Side-chain changes in a nanobody against a carboxymuconolactone decarboxylase-like protein

The target is a carboxymuconolactone decarboxylase-like domain-containing protein from Sphingomonadales: MEGFPVVTRDACDETQRRLWDELTLGPRGFYTGGAEARRLPDLYNAWMQFPEFGEQMLRLGDALRSNHELSGRLREIVVLTTSALLGAQVEFDFHIPFAQNEGLTEAVIDALHCGVTPPFDNVADRAVYQANVQLVREGAMTADVRDAVLDAIGHRGLMQLIAAVMLYTVTAWTTNIARVQLADDFSADPQRLKDFFAGKPET

The starting binder is a nanobody (VHH): QLQLVESGGGLVQAGGSMRLSCAASGSISTYQMGWHRQAPGKQRELVAAISGKFGATDDSVKGRFTISRDNTKNTVYLQMNSLKVEDTAVYYCARSNRPYRLEYEYWGQGTQVTVSS

In silico complex, binder last:
Amino acid sequence: MEGFPVVTRDACDETQRRLWDELTLGPRGFYTGGAEARRLPDLYNAWMQFPEFGEQMLRLGDALRSNHELSGRLREIVVLTTSALLGAQVEFDFHIPFAQNEGLTEAVIDALHCGVTPPFDNVADRAVYQANVQLVREGAMTADVRDAVLDAIGHRGLMQLIAAVMLYTVTAWTTNIARVQLADDFSADPQRLKDFFAGKPET
Amino acid sequence: QLQLVESGGGLVQAGGSMRLSCAASGSISTYQMGWHRQAPGKQRELVAAISGKFGATDDSVKGRFTISRDNTKNTVYLQMNSLKVEDTAVYYCARSNRPYRLEYEYWGQGTQVTVSS
């Protein structure tokens, strides 16, 4: 048994149809296929099995991209770190260009993939990385790591970090179980995708 | 079942070079392979890892150590240059339990590297 059943728009019930239409006609329409979409990207297809959950995950993603105490750079550190720790190779690879767009070097990205402590020369990057590792592995933070995160991004940023780790854990688990190939599912301009994940306003 | 055998350790003067080898009894090509070290009284620490096209070294050995592998020989190497006394440790080769995972399950017996001043 591999993956989730493919849901087509015609087969959607009312709640599935609402999520389908938000995904294809809303802000994500430019990469989900718009009004002509016949199949959702595999991640979103999996969420069609529980569309009420999928709706909330979209709200969380929107909130994270539009609030910047946890910056776009730090969010990319979170998704790469979480994906590596959970073995979500497809999600890791999908985010490499977005991490590079945020200025992460090849050396840092390689270290994140390999589970070697990355050569961060930025205190915030190191603090968020360490907290991310502790959250995924222990479900908690030591006091020194928590204080370093607070010094770097404040309490509002700390809650955004917790929320981002949660979001990318769900995404990693979903892609691992669904055996998705996210790069093959997306039909969109690469620069527009980079701007989207960076949280840049549309023009 | 998988066996990992390290070789190439020994005595070396500070500033010298040494190459460690890790021969695996099975395939390594899709697995994460790592070199760890444990100095007396210290915790075991990862110093270099290779996984697919990705390779990385810990900051403590940056620019001095290089990890590589030969999949046709099922062998992983650690090239160590500009050795320091603090590099003295038992060096262990390890392989992950599943492809593209960071958890190490299979360990060699280790090889001693001693750097004298």
């Amino acid at each position: 048994m591999e993956g989730f059943p493919v849901v087509t728009r015609d087969a959607c019930d009312e709640t599935q149809r609402r999520l389908w239409d938000e995904l294809t006609l809303g802000p994500r329409g430019f990469y989900t296929g718009g009004a002509e979409a016949r199949r959702l990207p595999d991640l979103y297809n999996a969420w069609m099995q529980f569309p009420e959950f999928g709706e909330q995950m979209l709200r969380l993603g929107d909130a994270l991209r539009s609030n910047h105490e946890l910056s776009g750079r730090l969010r990319e550190i979170v998704v790469l770190t979480t994906s590596a720790l959970l073995g979500a190779q497809v999600e890791f690879d999908f985010h490499i260009p977005f991490a590079q767009n945020e200025g992460l070097t090849e050396a840092v990205i390689d270290a994140l993939h390999c589970g070697v402590t990355p050569p961060f020369d930025n205190v915030a990057d190191r603090a968020v990385y360490q907290a991310n590792v502790q959250l995924v592995r222990e479900g908690a933070m030591t006091a020194d790591v928590r204080d370093a995160v607070l010094d770097a991004i404040g309490h509002r940023g700390l809650m955004q970090l917790i929320a981002a780790v949660m979001l990318y854990t769900v995404t990693a688990w979903t892609t691992n179980i669904a055996r998705v190939q996210l790069a093959d599912d997306f039909s969109a301009d690469p620069q527009r995708l980079k701007d989207f994940f960076a949280g840049k306003p549309e023009t | 079942q998988l066996q990992l055998v390290e070789s190439g350790g020994g005595l070396v003067q500070a500033g010298g070079s040494m190459r460690l080898s890790c021969a695996a009894s099975g395939s390594i090509s899709t697995y994460q392979m790592g070199w760890h070290r444990q100095a007396p009284g210290k915790q075991r620490e990862l110093v270099a890892a290779i996984s697919g096209k990705f390779g990385a070294t810990d900051d403590s050995v940056k620019g001095r150590f290089t990890i590589s592998r030969d999949n046709t020989k099922n062998t992983v190497y650690l090239q160590m240059n500009s050795l320091k006394v603090e590099d003295t440790a038992v060096y262990y080769c390890a392989r992950s339990n599943r492809p593209y995972r960071l958890e190490y399950e299979y360990w060699g017996q280790g090889t001693q590297v001693t750097v004298s001043s």

The site centres on two stretches of the target, Ala84 to Gly87 and Asp110 to Pro119, each running from a helix into a loop. At the start, binder Gln32 in CDR1 hydrogen-bonds to the backbone of target Cys114, and framework Leu46 rests on target Val116. Phe54 and Ala56 in CDR2 and Tyr100 and Leu102 in CDR3 provide further packing. Residues are numbered sequentially along each chain, without an antibody scheme.

All structures and outcomes here come from computation, and none has been measured in the laboratory. Each round mutates the parent, the best design so far, and is judged against it.

Round 1 makes the CDR1 mutation Gln32Tyr, a predicted loss. The glutamine lies against target Cys114 and bonds to its backbone, whereas the tyrosine variant cannot be placed reliably. A rigid ring may fit poorly where a slender amide reaches the main chain.

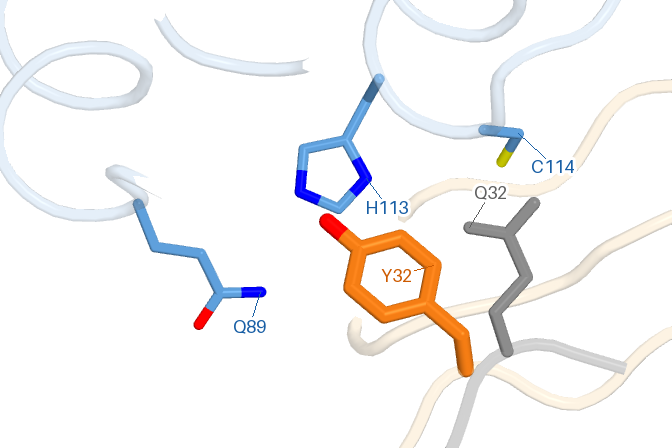
Gln32Tyr, with the old side chain in gray, the new one in orange and target Gln89, His113 and Cys114 in blue. The close-ups each come from a single predicted structure, whose polar contacts are dashed; the text goes by what most predictions agree on, which may be fewer bonds.

In round 2, Phe54Leu in CDR2 comes out far behind in the prediction. The parent's ring contacts target Phe92, Ile96, Asp110 and His113, and with leucine no dependable binding mode emerges. Both residues are hydrophobic, so that property alone seems insufficient here.

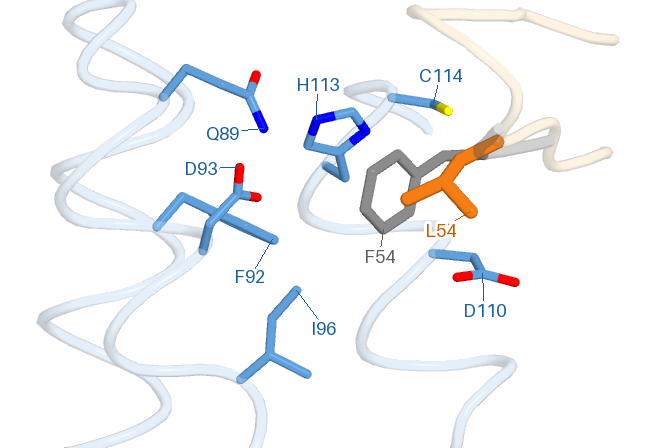
Phe54Leu among target Phe92, Ile96, Asp110 and His113.

Round 3 pairs Arg101His with Leu102Arg in CDR3 and is about level with the parent in the prediction. Arg101 only grazes target Leu86 and Gly87, while histidine packs against both and bonds to the Leu86 backbone. Binder Arg102 gives up leucine's contact with target Ala84 and bonds to the backbone of target Leu112. It also brings a positive charge near target Arg137, which gains a salt bridge with binder Glu103. The benefits and costs may cancel, and the parent stays.

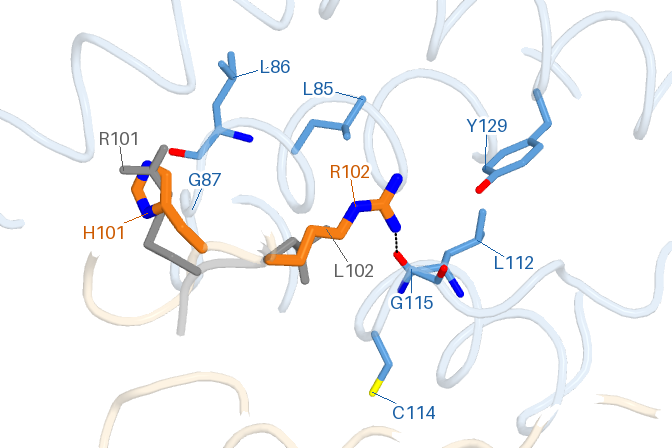
Arg101His and Leu102Arg near target Leu85, Leu86, Gly87, Leu112 and Cys114.

Asp58Tyr, in round 4, is expected to reduce affinity sharply. This CDR2 aspartate sits at the edge of contact with target Val116 and Thr117, and the variant has no trustworthy placement. Even a lightly engaged position may lack room for a large ring, or may need its carboxylate.

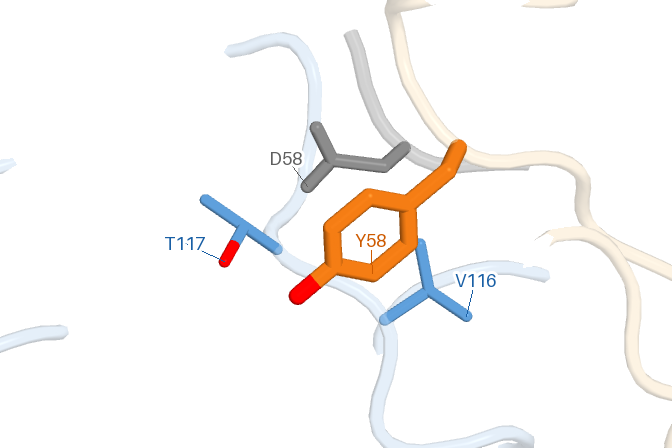
Asp58Tyr beside target Val116 and Thr117.

Round 5 tests Ala49Val in CDR2, which is far inferior by the score. Alanine just brushes target Cys114 and Val116, and with valine the arrangement of the complex becomes uncertain. The added methyl groups plausibly obstruct a close approach.

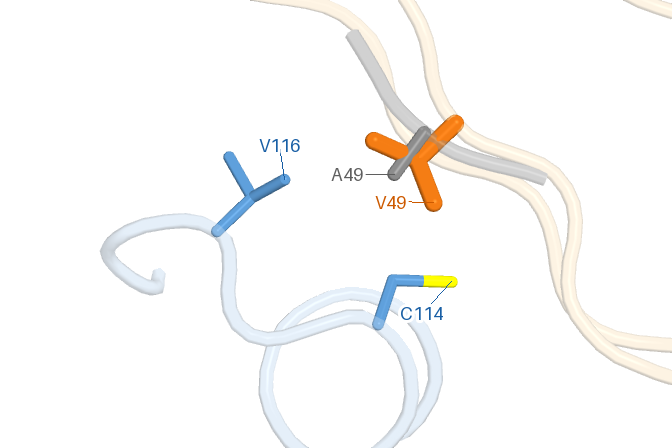
Ala49Val beside target Cys114 and Val116.

Round 6 combines Ser51Glu and Tyr100Asp, for a large predicted loss. In the parent, Ser51 of CDR2 skims target His113 and Cys114, and Tyr100 leans on target Gln89. The variant adds negative charge at both positions, but without a reliable model neither mutation can be singled out.

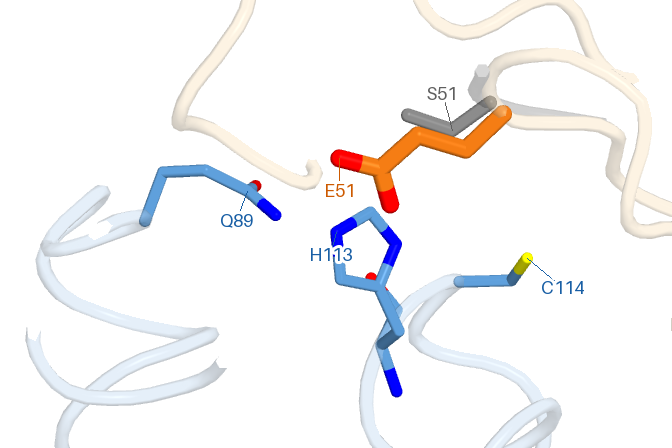
Ser51Glu, with the variant overlaid on the parent's pose, near target Gln89, His113 and Cys114.

Phe54Thr and Asp58Tyr together, in round 7, come out far behind in the prediction. The binder gives up the ring that meets target Phe92 and Ile96, adds bulk near target Thr117, and finds no convincing position. Asp58Tyr is already damaging alone, so this says little about threonine.

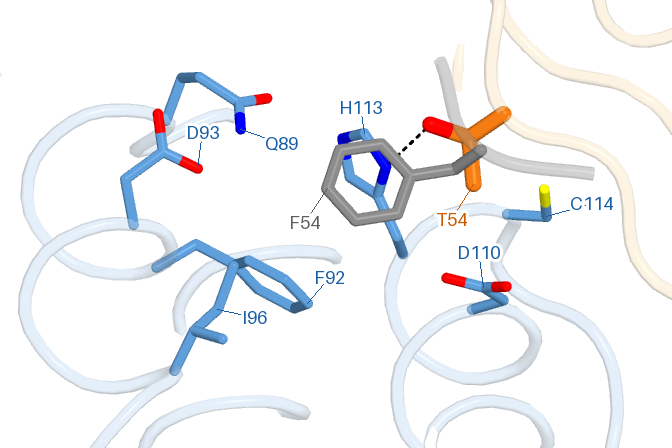
Phe54Thr with target Phe92, Ile96, Asp110 and His113.

Round 8 brings Ile50Val and Ala56His into CDR2, and the pair is expected to reduce affinity greatly. Ile50 makes marginal contact with target Cys114, while Ala56 nestles against target Ala111, Cys114 and Val116. The variant's contacts are uncertain. Crowding by histidine is a reasonable guess, though the valine may contribute.

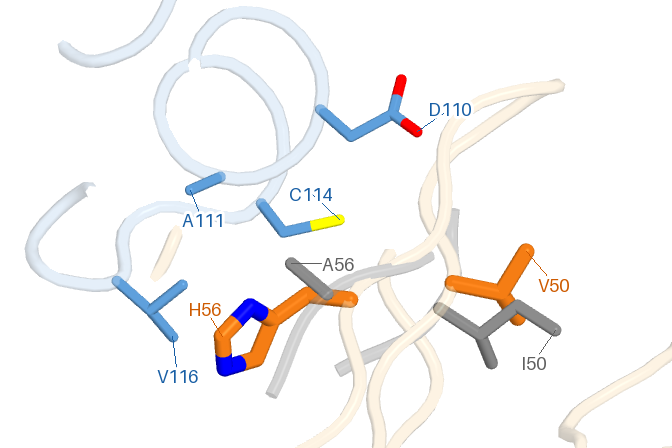
Ile50Val and Ala56His near target Asp110, Ala111, Cys114 and Val116.

In round 9, Phe54Ala gives a large predicted loss. A methyl group presumably cannot cover the surface that the ring occupies beside target Asp110 and His113, and no well-defined complex results.

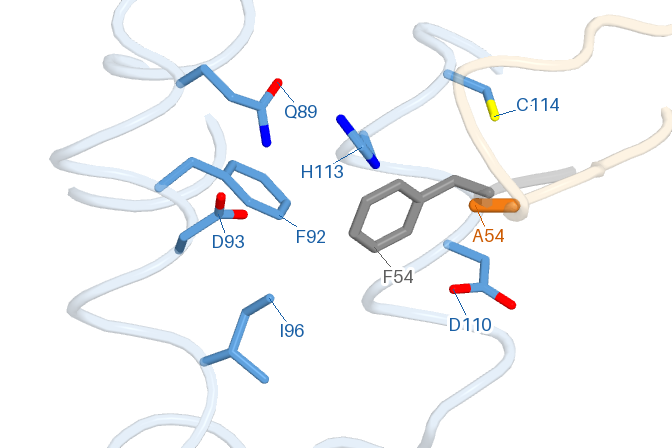
Phe54Ala facing target Phe92, Ile96, Asp110 and His113.

Round 10 joins Phe54Ala to Tyr100Gly and is far inferior by the score. Both rings are removed, including the one against target Gln89, and the binder's placement is again unresolved. Phe54Ala could account for this alone, leaving the effect of glycine unknown.

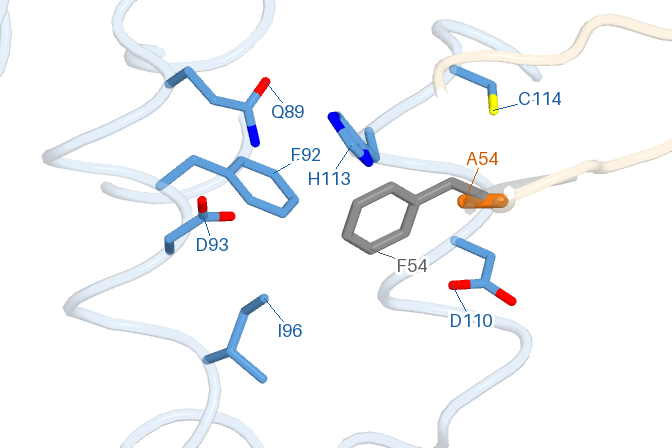
Phe54Ala in the double mutant, with target Gln89, Phe92, Ile96, Asp110 and His113.

Round 11 tries Phe54Ile, which comes out ahead in the prediction. Isoleucine keeps target Asp110 and His113 but lets go of Phe92 and Ile96. Elsewhere, binder Ala49 settles onto target Cys114, and binder Asp58 gains packing against target Val116 and a hydrogen bond to the Thr117 backbone. Packing is lost between binder Gln32 and target Cys114, and between binder Ala56 and target Val116.

Because its isomer leucine fares so poorly, shape is the likely distinction. Isoleucine branches next to the backbone and may let CDR2 seat differently while retaining hydrophobic bulk. This variant becomes the parent.

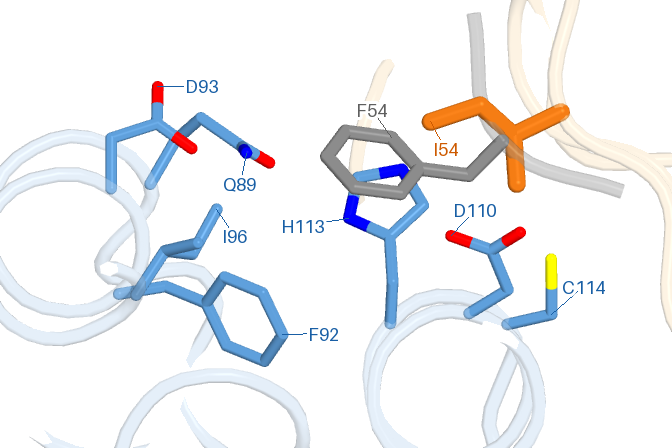
Phe54Ile among target Phe92, Ile96, Asp110 and His113.

Asp58His, in round 12, is a large predicted loss. In this parent the aspartate hydrogen-bonds to both the backbone and side chain of target Thr117, which histidine scarcely reaches. Neighbouring binder Asp59 also loses its main-chain bond to target Thr117 and its packing there and on Pro118. Binder Gln32 and Ala56 recover their earlier packing, apparently too little compensation for releasing this loop.

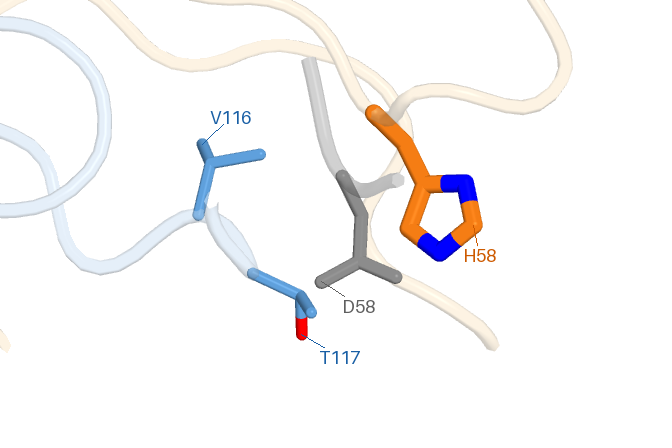
Asp58His next to target Val116 and Thr117.

Round 13 introduces Asn97Ser and Tyr100Gly in CDR3, together expected to enhance affinity. Position 97 has no persistent target contact before or after. Tyr100 by now only grazes target Gly87 and Gln89, glycine grazes just Gly87, and binder Ala49 loses its packing against target Cys114. The contacts do not explain the result, and neither mutation can take sole credit. Both are carried forward.

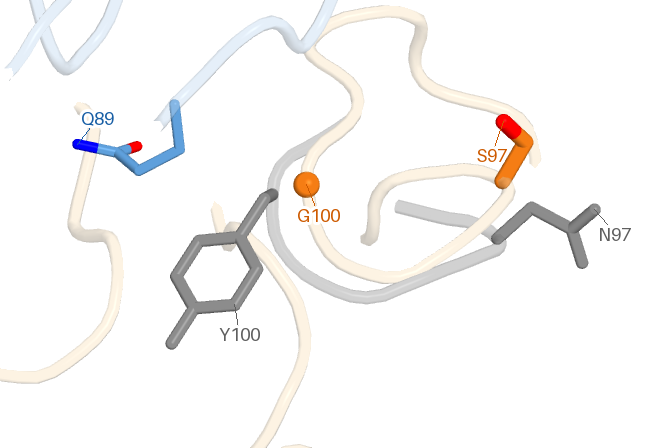
Asn97Ser and Tyr100Gly with target Gln89.

In round 14, Gly52Pro in CDR2 is superior by the score and joins the parent. Neither residue holds a steady contact with the target, but binder Ala49 returns to target Cys114. Proline restricts a backbone that glycine leaves flexible, so it may help hold the loop in a suitable shape.

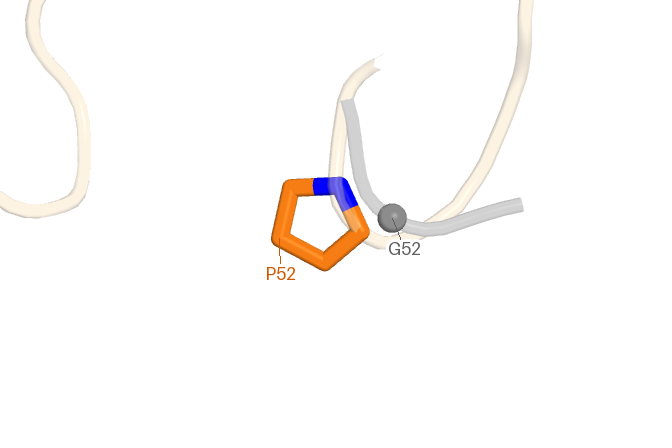
Gly52Pro, with no target residue near enough to be drawn.

Round 15 makes Asp58Arg, which falls far behind in the prediction. A short hydrogen-bond acceptor beside target Thr117 becomes a long, positive donor, and the complex can no longer be modelled with confidence. Along with tyrosine and histidine, this suggests that the target loop favors aspartate's compact carboxylate.

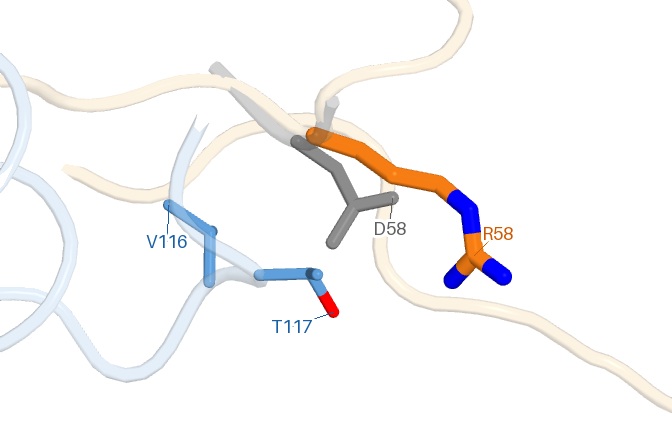
Asp58Arg, with the variant overlaid on the parent's pose, beside target Val116 and Thr117.

Gln32Leu, in round 16, leaves predicted affinity essentially unchanged. Leucine trades the hydrogen bond to target Cys114 for packing against the same residue, while binder Ile54 loses target His113 and binder Leu102 loses target Cys114. The bond therefore seems replaceable, and tyrosine's earlier loss may owe more to size. The parent keeps glutamine.

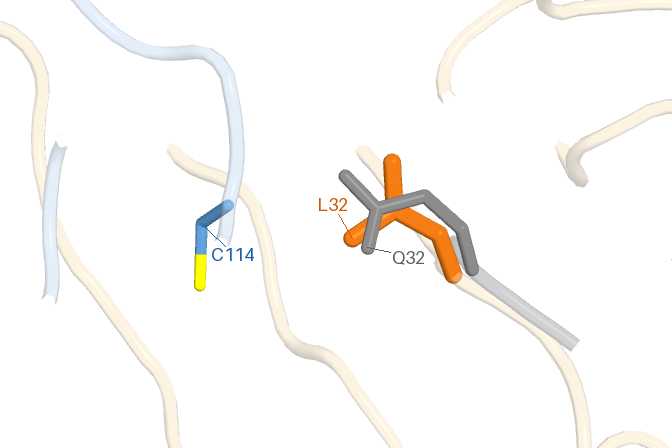
Gln32Leu beside target Cys114.

Round 17 tests Leu102Phe, which is inferior by the score and is not kept. The ring retains leucine's contacts with target Ala84, Leu85 and Cys114 and adds Gly115, but binder Arg101 loses its hydrogen bond to the backbone of target Leu86. Extra packing may come at a neighbour's expense.

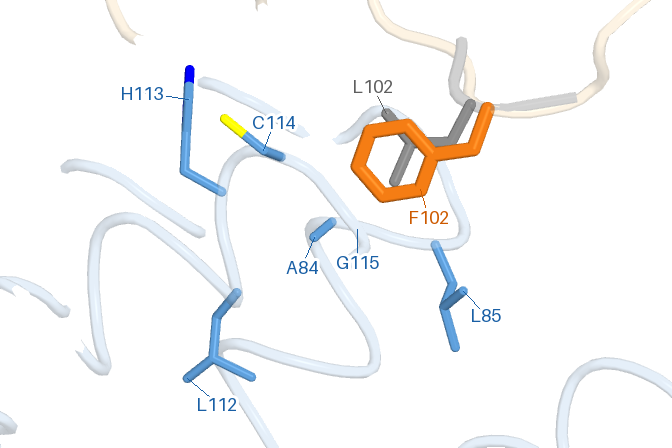
Leu102Phe among target Ala84, Leu85, Cys114 and Gly115.

The best design carries Gly52Pro, Phe54Ile, Asn97Ser and Tyr100Gly, has a confidently modelled interface, and comes out far ahead of the start in the prediction: QLQLVESGGGLVQAGGSMRLSCAASGSISTYQMGWHRQAPGKQRELVAAISPKIGATDDSVKGRFTISRDNTKNTVYLQMNSLKVEDTAVYYCARSSRPGRLEYEYWGQGTQVTVSS

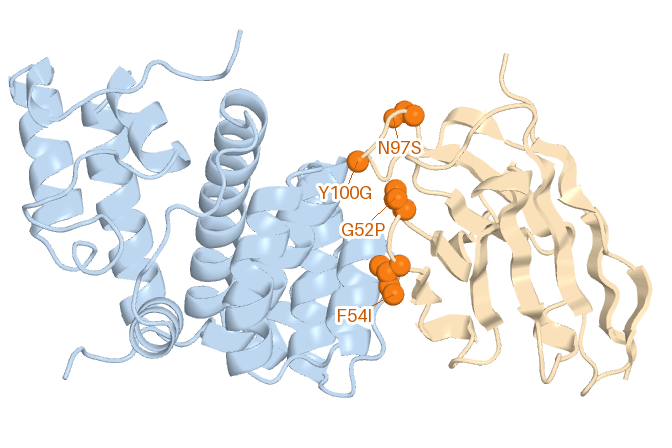
The final complex, with the target pale blue, the binder pale orange and side chains that differ from the start as orange spheres.

Against this target, the predictions favor compact side chains around Cys114 and hydrogen bonds to exposed backbone. CDR2 carries much of the interface: Ile54 rests on target Asp110 and His113, Ser51 bonds to that histidine, and the small Ala49 and Ala56 lie against target Cys114. Binder Asp58 and Asp59 hold the target loop at Thr117, with Asp59 also forming a salt bridge to target Arg126, while binder Leu46 covers target Val116. In CDR3, Arg101 bonds to the backbone of target Leu86, and Leu102 meets target Ala84, Leu85 and Cys114.

Elsewhere in the binder, the predictions favor proline at 52 and the pairing of Ser97 with Gly100, and accept glutamine or leucine at 32. They argue against leucine or alanine at 54, valine at 49, tyrosine at 32, phenylalanine at 102 and bulkier replacements for Asp58. Ser51Glu with Tyr100Asp, and Ile50Val with Ala56His, are also disfavored, though only as pairs.